Mutating a minibinder against a DUF4864 protein

The target is a DUF4864 domain-containing protein from Rhodobacterales.

Target sequence: MTRILALMTALMLFATPAGAQSREIEGVIADQFEKFRADDFAGAFDHASPMIQGIFGSAENFGMMVRNGYPMVHRPKVFRFLDLKDAAPEMQQIVEVEDMDGRSFLLRYDMIETENGWKINGVQILPPPDVAA

Starting binder sequence: DEDLLELFYKLQNKFDGGPAIFFFFIMMLQDKYKEVKDKNPKEAKKIKKKIKKLKKEFKKHAKLYEDDDYYKELYKKQLKVIEEQ

Predicted structure:
């Protein structure tokens, strides 16, 4: 029993660095979605990076932008995490989101690590195939 | 106060993919214009020029998505709000 417990602990320690980062990033984005679903714009704004917080100035301004420009983020029906890519100094998390009308979107979350944890430093809606950026 | 137009261009690389950034900054500039129009006519005139520039860019951005029914309707709704100011 003691040897099995020690082995399980050691395996968790060796497996945690990459899995812990992915779980932290997913946790931040998932929590922000839950905050938006509840219209808790202060809580959602807390996940924004210092740069994004400085630009919008308040949770009210940030909430206005999200409701009007990202309705699939304000009311996500279903979301799932896809690729996570290293784009130093950021990580780029691809998220598939279905809105309440059943339309699917691919979003790119630009994530940056701060002294207060992972923060959202940008969100892009990936364009339809027939529209170039 | 940081220049809102400079902030707009800085953000466009982070939030490009919908009308949100155009709508947000145009509304903020319109609010700023209302705040200063009677107190500082020179500043109000500069803000009005920035609003005009961003409205023009917003309409150009909207044309990139005119074949997508979702974005077409979203842009139409937001243009209506902006023009009612």
């Amino acid at each position: 029993m003691t040897r099995i417990l020690a082995l399980m602990t050691a395996l968790m320690l060796f497996a945690t660095p990459a899995g812990a980062q992915s779980r932290e990033i997913e946790g931040v984005i998932a929590d922000q979605f839950e905050k938006f679903r509840a219209d808790d714009f202060a809580g959602a704004f807390d996940h924004a990076s210092p740069m994004i917080q400085g630009i919008f100035g308040s949770a009210e301004n940030f909430g206005m932008m999200v409701r009007n420009g990202y309705p699939m983020v304000h009311r996500p029906k279903v979301f799932r995490f896809l690729d996570l890519k290293d784009a130093a100094p950021e990580m780029q998390q691809i998220v598939e989101v279905e809105d309440m009308d059943g339309r699917s979107f691919l979003l790119r979350y630009d994530m940056i690590e701060t002294e207060n944890g992972w923060k959202i430093n940008g969100v892009q809606i990936l364009p339809p195939p027939d529209v170039a950026a | 106060d940081e220049d809102l137009l400079e902030l707009f261009y800085k953000l466009q690389n982070k939030f490009d993919g919908g009308p949100a950034i155009f709508f947000f900054f145009i509304m903020m500039l319109q609010d700023k214009y209302k705040e200063v129009k009677d107190k500082n006519p020179k500043e109000a005139k500069k803000i009005k020029k920035k609003i005009k520039k961003l409205k023009k860019e917003f309409k150009k951005h909207a044309k990139l998505y005119e074949d997508d029914d979702y974005y077409k309707e979203l842009y139409k709704k937001q243009l209506k709000v902006i023009e009612e100011q």

All structures and binding effects here are computed predictions, and none has been measured.

How does mutating the binder from L to S at position 64 and V to I at position 81 alter the way it recognises the target?

Result: Predicted recognition improves, and this mutant becomes the working design. Position 64, in the binder's third helix, has no lasting target contact before or after. In the fourth helix, the larger I81 just reaches target N68, which V81 did not hold on to. So faint a contact hardly explains the gain, and neither mutation can be credited alone.

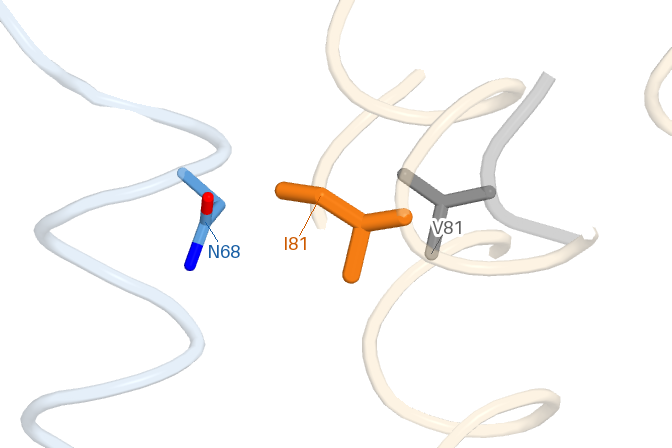
V to I at position 81 beside target N68, with the old side chain in gray, the new one in orange and the target's residues in blue. Here and below, any dashes link polar atoms that lie close in one sampled model; the text goes by what most predictions agree on, which may be fewer bonds.

What is the expected effect on binding of F to L at position 24?

Result: Essentially none is expected, and the working design stays. From the binder's second helix, F24 rests against target F56, N61, M64 and M65, a largely hydrophobic patch. Leucine keeps all but N61. Elsewhere, binder L7 gains target I55 while binder A20 loses target Y70. An aromatic ring seems dispensable here if a suitable hydrophobic side chain replaces it.

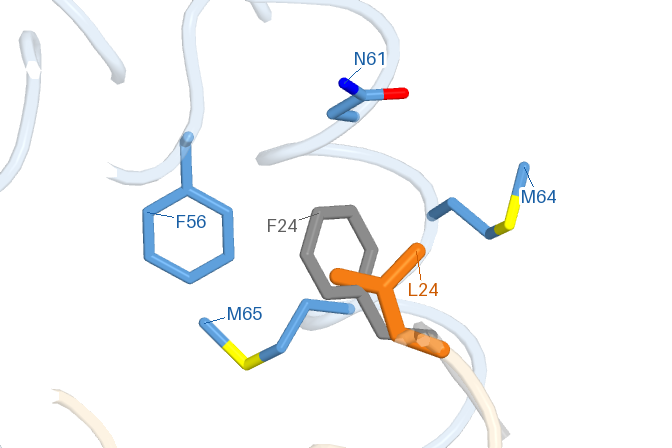
F to L at position 24, with target F56, N61, M64 and M65.

Would you keep or drop a mutant with M to L at position 28 and Y to H at position 71?

Result: Drop it, since predicted binding suffers. Binder M28, in the second helix, has no stable target contact, and binder Y71, in the fourth, only grazes target R103 and I125. The mutant cannot be placed reliably on the target, and those sparse contacts do not explain why.

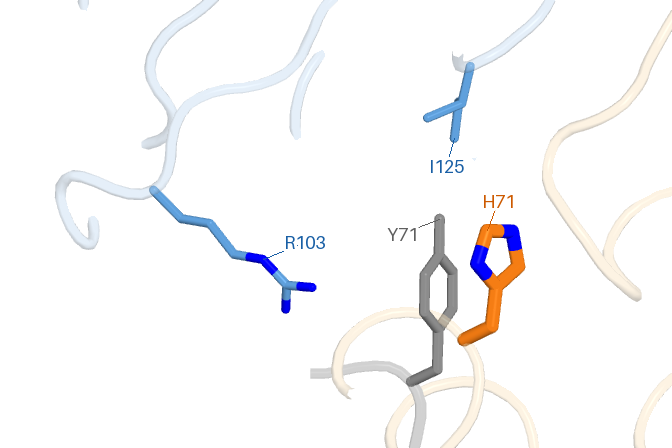
Y to H at position 71, with target R103 and I125.

Is binding impaired by F to H at position 24 together with M to S at position 28?

Result: Yes, it is predicted to be impaired, and the mutant is set aside. Its position on the target is uncertain. Histidine keeps a ring but is much more polar than phenylalanine, which may suit target F56, M64 and M65 poorly. Serine is less inclined than methionine to form a helix and could share the blame.

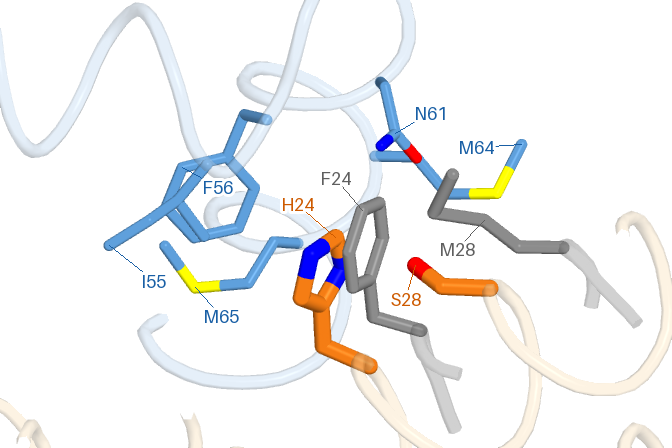
F to H at position 24 and M to S at position 28, with target I55, F56, N61, M64 and M65.

What affinity change is expected from K to E at position 14 and Y to W at position 70?

Result: A decrease is expected, so neither mutation is kept. Binder K14, in the first helix, lies against target M51, and binder Y70, in the fourth, against target M72, R103 and F105. The mutant yields no dependable complex. Glutamate may be repelled by target E90 and D110, which pair with K14 in the starting design, or tryptophan may be too bulky.

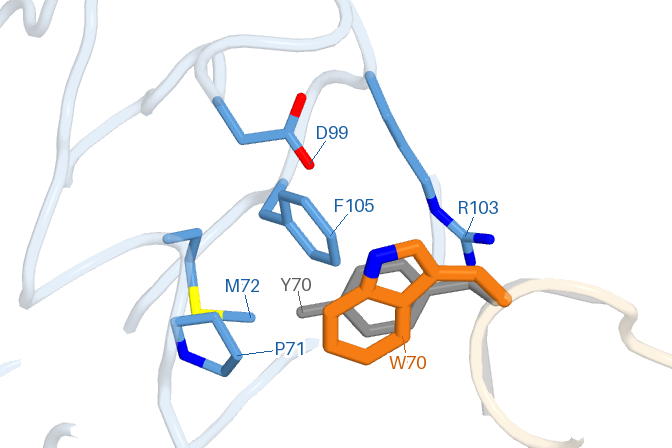
Y to W at position 70, with the mutant laid onto the earlier design's pose, beside target P71, M72, D99, R103 and F105.

Where does a mutant with L to I at position 74 stand relative to the working design?

Result: It falls behind in predicted binding and is dropped. L74, in the binder's fourth helix, sits against target P71, but with isoleucine no clear binding arrangement emerges. The two residues are the same size, so shape is the likely issue: isoleucine branches next to the backbone, which changes its reach and suits a helix less well.

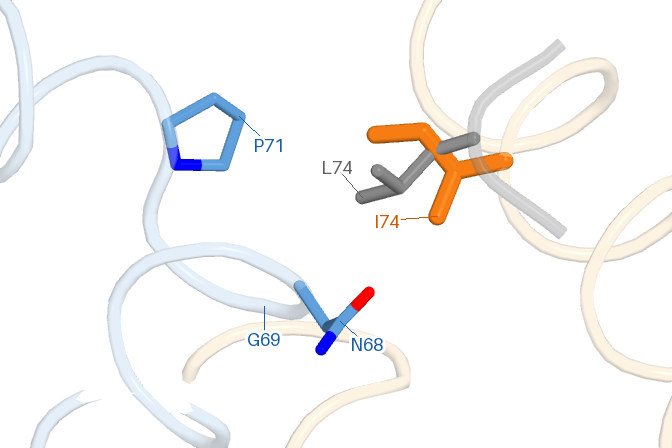
L to I at position 74, with target N68, G69 and P71.

How do L to I at position 11 and F to M at position 24 alter recognition of the target?

Result: Predicted recognition worsens, and the working design stays. Binder L11, in the first helix, contacts target I55, while F24 covers the patch around target F56. The mutant has no trustworthy placement. Both replacements are hydrophobic, so that property alone is apparently not enough, though either mutation could be responsible.

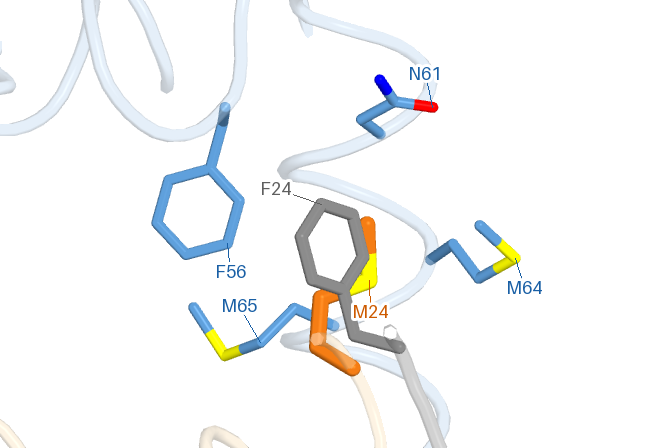
F to M at position 24, with target F56, N61, M64 and M65.

In short, what should L to N at position 79 do to binding?

Result: It is expected to enhance binding, and the mutant becomes the working design. Neither residue at this fourth-helix position makes a lasting target contact. Elsewhere, binder L11 now meets target F56 and binder F15 meets target V123. The effect looks indirect, perhaps a shift in how the helices settle, but the contacts do not reveal its cause.

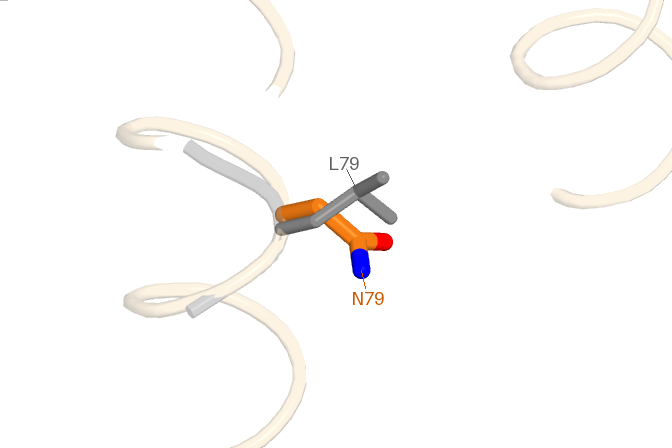
L to N at position 79, with no target residue close enough to be drawn.

Would you keep or drop L to D at position 7 combined with K to I at position 10?

Result: Keep it, since predicted binding improves, and this is now the working design. Both mutations lie in the binder's first helix. L7 only brushes target I55, whereas D7 rests against it. K10 has no stable contact, whereas I10 covers target M51 and I55. Binder F23 also gains target M64. Isoleucine on a hydrophobic surface is a plausible source of the gain, but it is not tested alone.

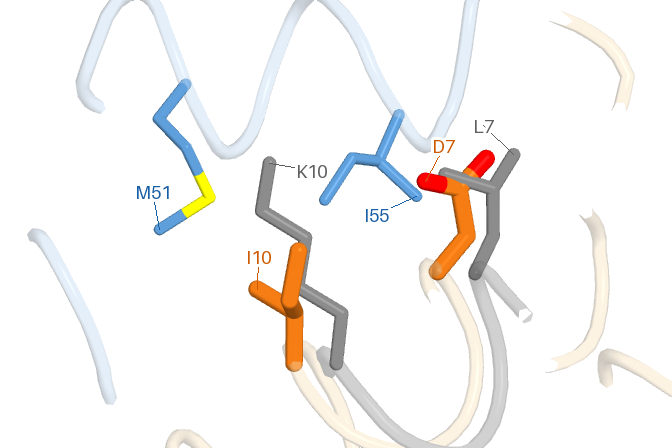
K to I at position 10 and L to D at position 7, with target M51 and I55.

Is binding impaired by A to K at position 20?

Result: Yes, in the prediction, so alanine stays. A20, in the binder's second helix, nestles against target M65, G69 and Y70, and lysine loses M65. Binder F15 loses its backbone hydrogen bond to target Y70, and binder D16 its backbone pairing with target I125. D16 finds other contacts with both, and binder K14 reaches target N121, evidently without making up the loss. A long, charged side chain probably crowds this spot.

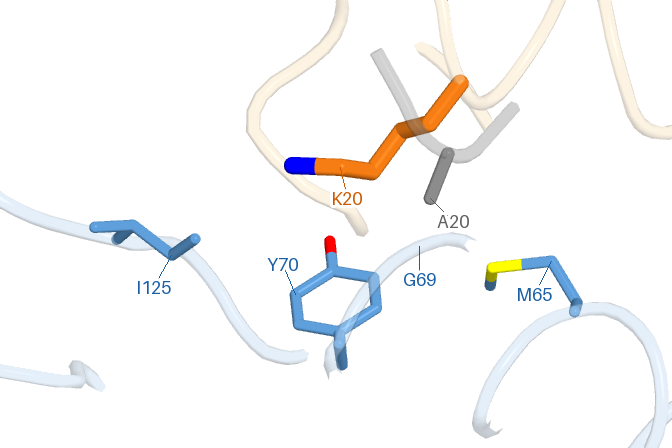
A to K at position 20, with target M65, G69, Y70 and I125.

What is the expected affinity change for L to D at position 11 with K to Q at position 14?

Result: A large decrease is expected, and the mutant is discarded. Binder L11 lies against target I55 and F56, and aspartate holds neither. Binder Q14 retains target M51 but loses lysine's contact with I52, its salt bridge to E90 and its backbone hydrogen bond with V123. Binder D7 and I10 also come away. Adding charge at a hydrophobic contact while removing a charge pair seems to loosen the first helix's grip.

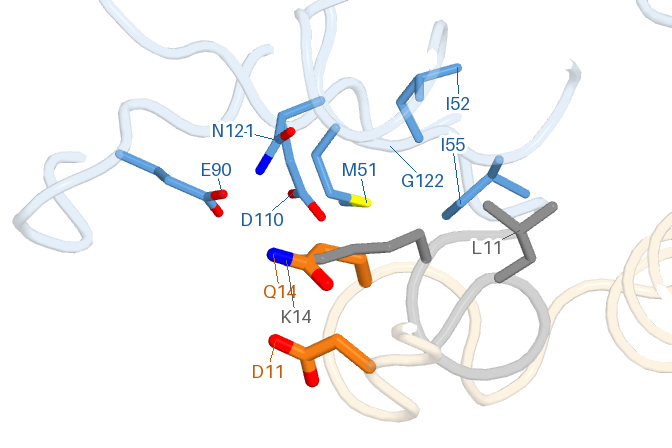
K to Q at position 14 and L to D at position 11, with target M51, I52, I55, E90, D110, N121 and G122.

How does a mutant with D to N at position 7 and Y to D at position 70 compare with the working design?

Result: It is far behind in predicted binding and is dropped. Binder N7 still contacts target I55. Binder D70 keeps target R103 and hydrogen bonds to the backbone of target S104, but gives up M72 and F105. Binder D68 loses its salt bridge to R103, and binder F23 loses target M64, although binder D68 and Y71 pick up other contacts. Losing the ring's hydrophobic packing is the likelier cause, though it is not isolated.

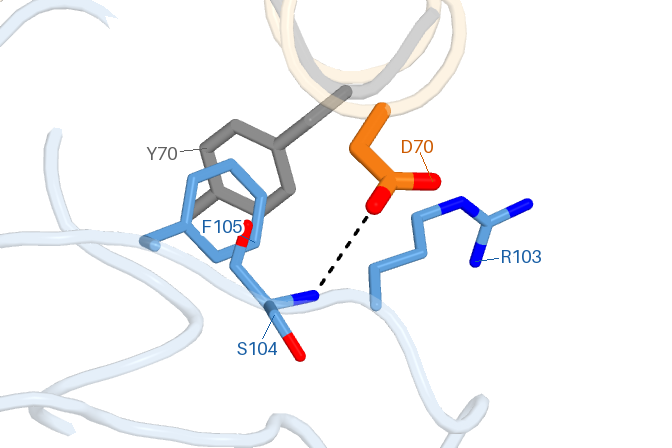
Y to D at position 70, with the old binder laid onto the new pose, beside target R103, S104 and F105.

How is recognition altered by I to V at position 10 and L to I at position 74?

Result: Predicted recognition worsens, so neither mutation is kept. Binder V10 still meets target M51 and I55, and binder I74 still meets target P71. However, binder F15 loses target F56 and binder M27 loses target M64. Isoleucine at position 74 has already fared worse alone, so the smaller valine need not be at fault.

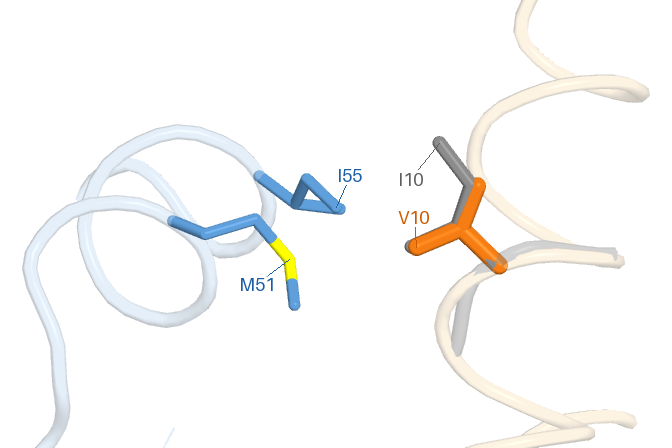
I to V at position 10, with target M51 and I55.

What effect on binding would you expect from Y to F at position 70?

Result: No appreciable effect is expected, and tyrosine stays. Binder F70 keeps the contacts with target M72, R103 and F105 and adds target P71. Phenylalanine is tyrosine without the hydroxyl, so the ring appears to do the work here.

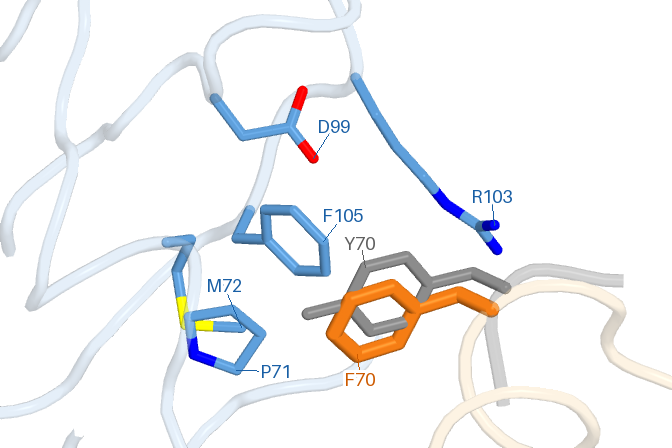
Y to F at position 70, with target P71, M72, D99, R103 and F105.

Would you keep or drop A to G at position 20?

Result: Keep it, since predicted binding improves, making this the working design. Glycine only skims target M65, G69 and Y70, where alanine sat firmly. Neighbouring binder P19 now settles on target Y70 and I125. Meanwhile, binder F15 loses target F56 and its hydrogen bond to target Y70, and binder D16 loses its backbone pairing with I125. Removing the side chain may make room for a better fit, consistent with lysine's poorer showing.

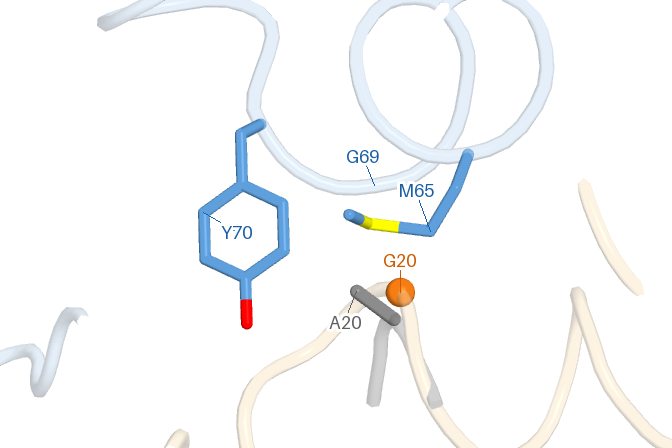
A to G at position 20, with target M65, G69 and Y70.

Is binding impaired by M to I at position 27?

Result: No, predicted binding is preserved, and the working design stays. Both residues reach from the binder's second helix to target M64. This hydrophobic contact seems less particular about shape than the one at binder position 74.

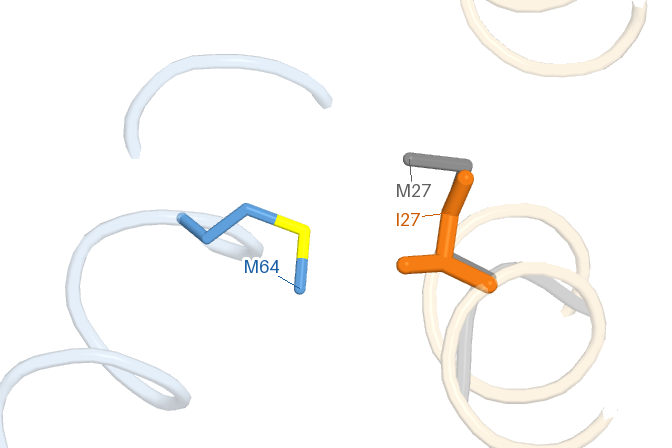
M to I at position 27, with target M64.

What affinity change is expected from N to K at position 13 with Y to F at position 70?

Result: None to speak of is expected, and neither mutation is carried forward. In the binder's first helix, asparagine and lysine alike only graze target Q124. Binder F70 again adds target P71 to the contacts with M72, R103 and F105. Since phenylalanine alone made little difference earlier, position 13 appears tolerant of the added charge.

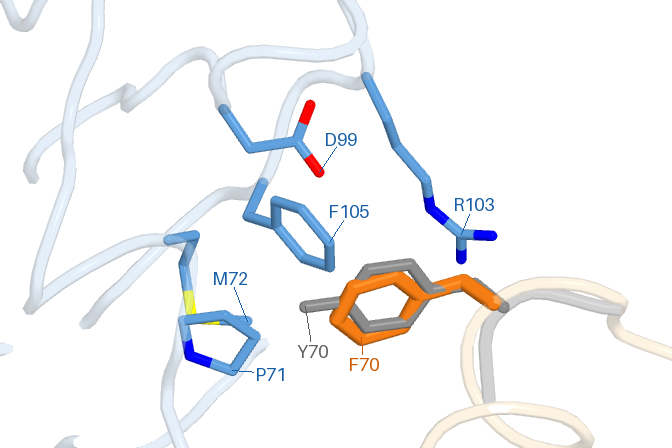
Y to F at position 70, with target P71, M72, D99, R103 and F105.

Where do Q to S at position 78 and I to Q at position 81 leave the binder relative to the working design?

Result: They leave it behind in predicted binding, so both are dropped. Binder Q78, in the fourth helix, hydrogen bonds to the backbone of target N68, and serine is probably too short to do so. Position 81 only brushes N68 either way. Binder K14 and F15 gain contacts, but binder P19 loses target Y70 and I125, and binder D16 loses target Q124. The lost hydrogen bond may matter, though the mutations are not separated.

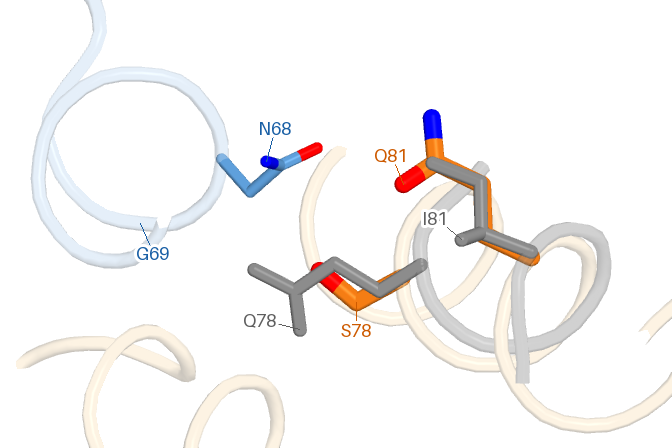
Q to S at position 78 and I to Q at position 81, with target N68 and G69.

The best design overall is the working design reached with glycine at position 20. It carries D7, I10, G20, S64, N79 and I81, has a confidently modelled interface, and is predicted to bind far better than the start.

Final binder sequence: DEDLLEDFYILQNKFDGGPGIFFFFIMMLQDKYKEVKDKNPKEAKKIKKKIKKLKKEFKKHAKSYEDDDYYKELYKKQNKIIEEQ

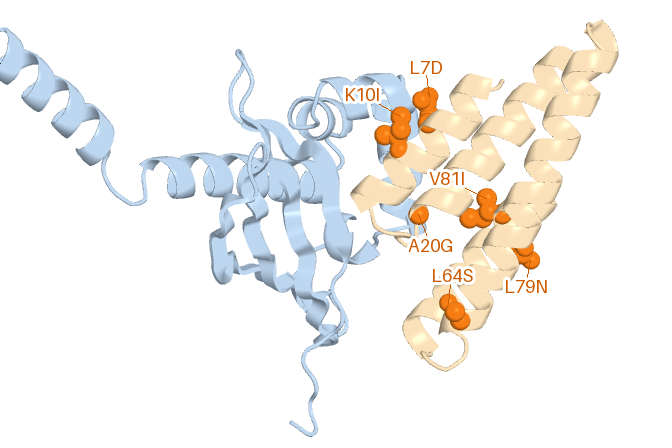
The whole final complex, with the target in pale blue, the binder in pale orange and side chains that differ from the start as orange spheres.

What does this target want from a binder? The predictions favor hydrophobic cover for its helices. Binder I10 and L11 cover target M51, I55 and F56, while binder F15 lies against target I52, Y70 and V123. Binder position 24 takes phenylalanine or leucine against target F56, M64 and M65, and position 27 takes methionine or isoleucine against M64. At binder position 70, tyrosine or phenylalanine suits target M72, R103 and F105, and leucine at position 74 suits target P71. Glycine is favored at binder position 20, with P19 resting on target Y70 and I125.

The favored design also keeps polar anchors: binder K14 pairs with target E90, binder D68 pairs with target R103, and binder Q78 hydrogen bonds to the backbone of target N68.

The predictions argue against lysine at binder position 20 and isoleucine at position 74. Less directly, because these mutations come in pairs, they argue against aspartate at 11 or 70, histidine at 24, losing lysine at 14 and shortening Q78.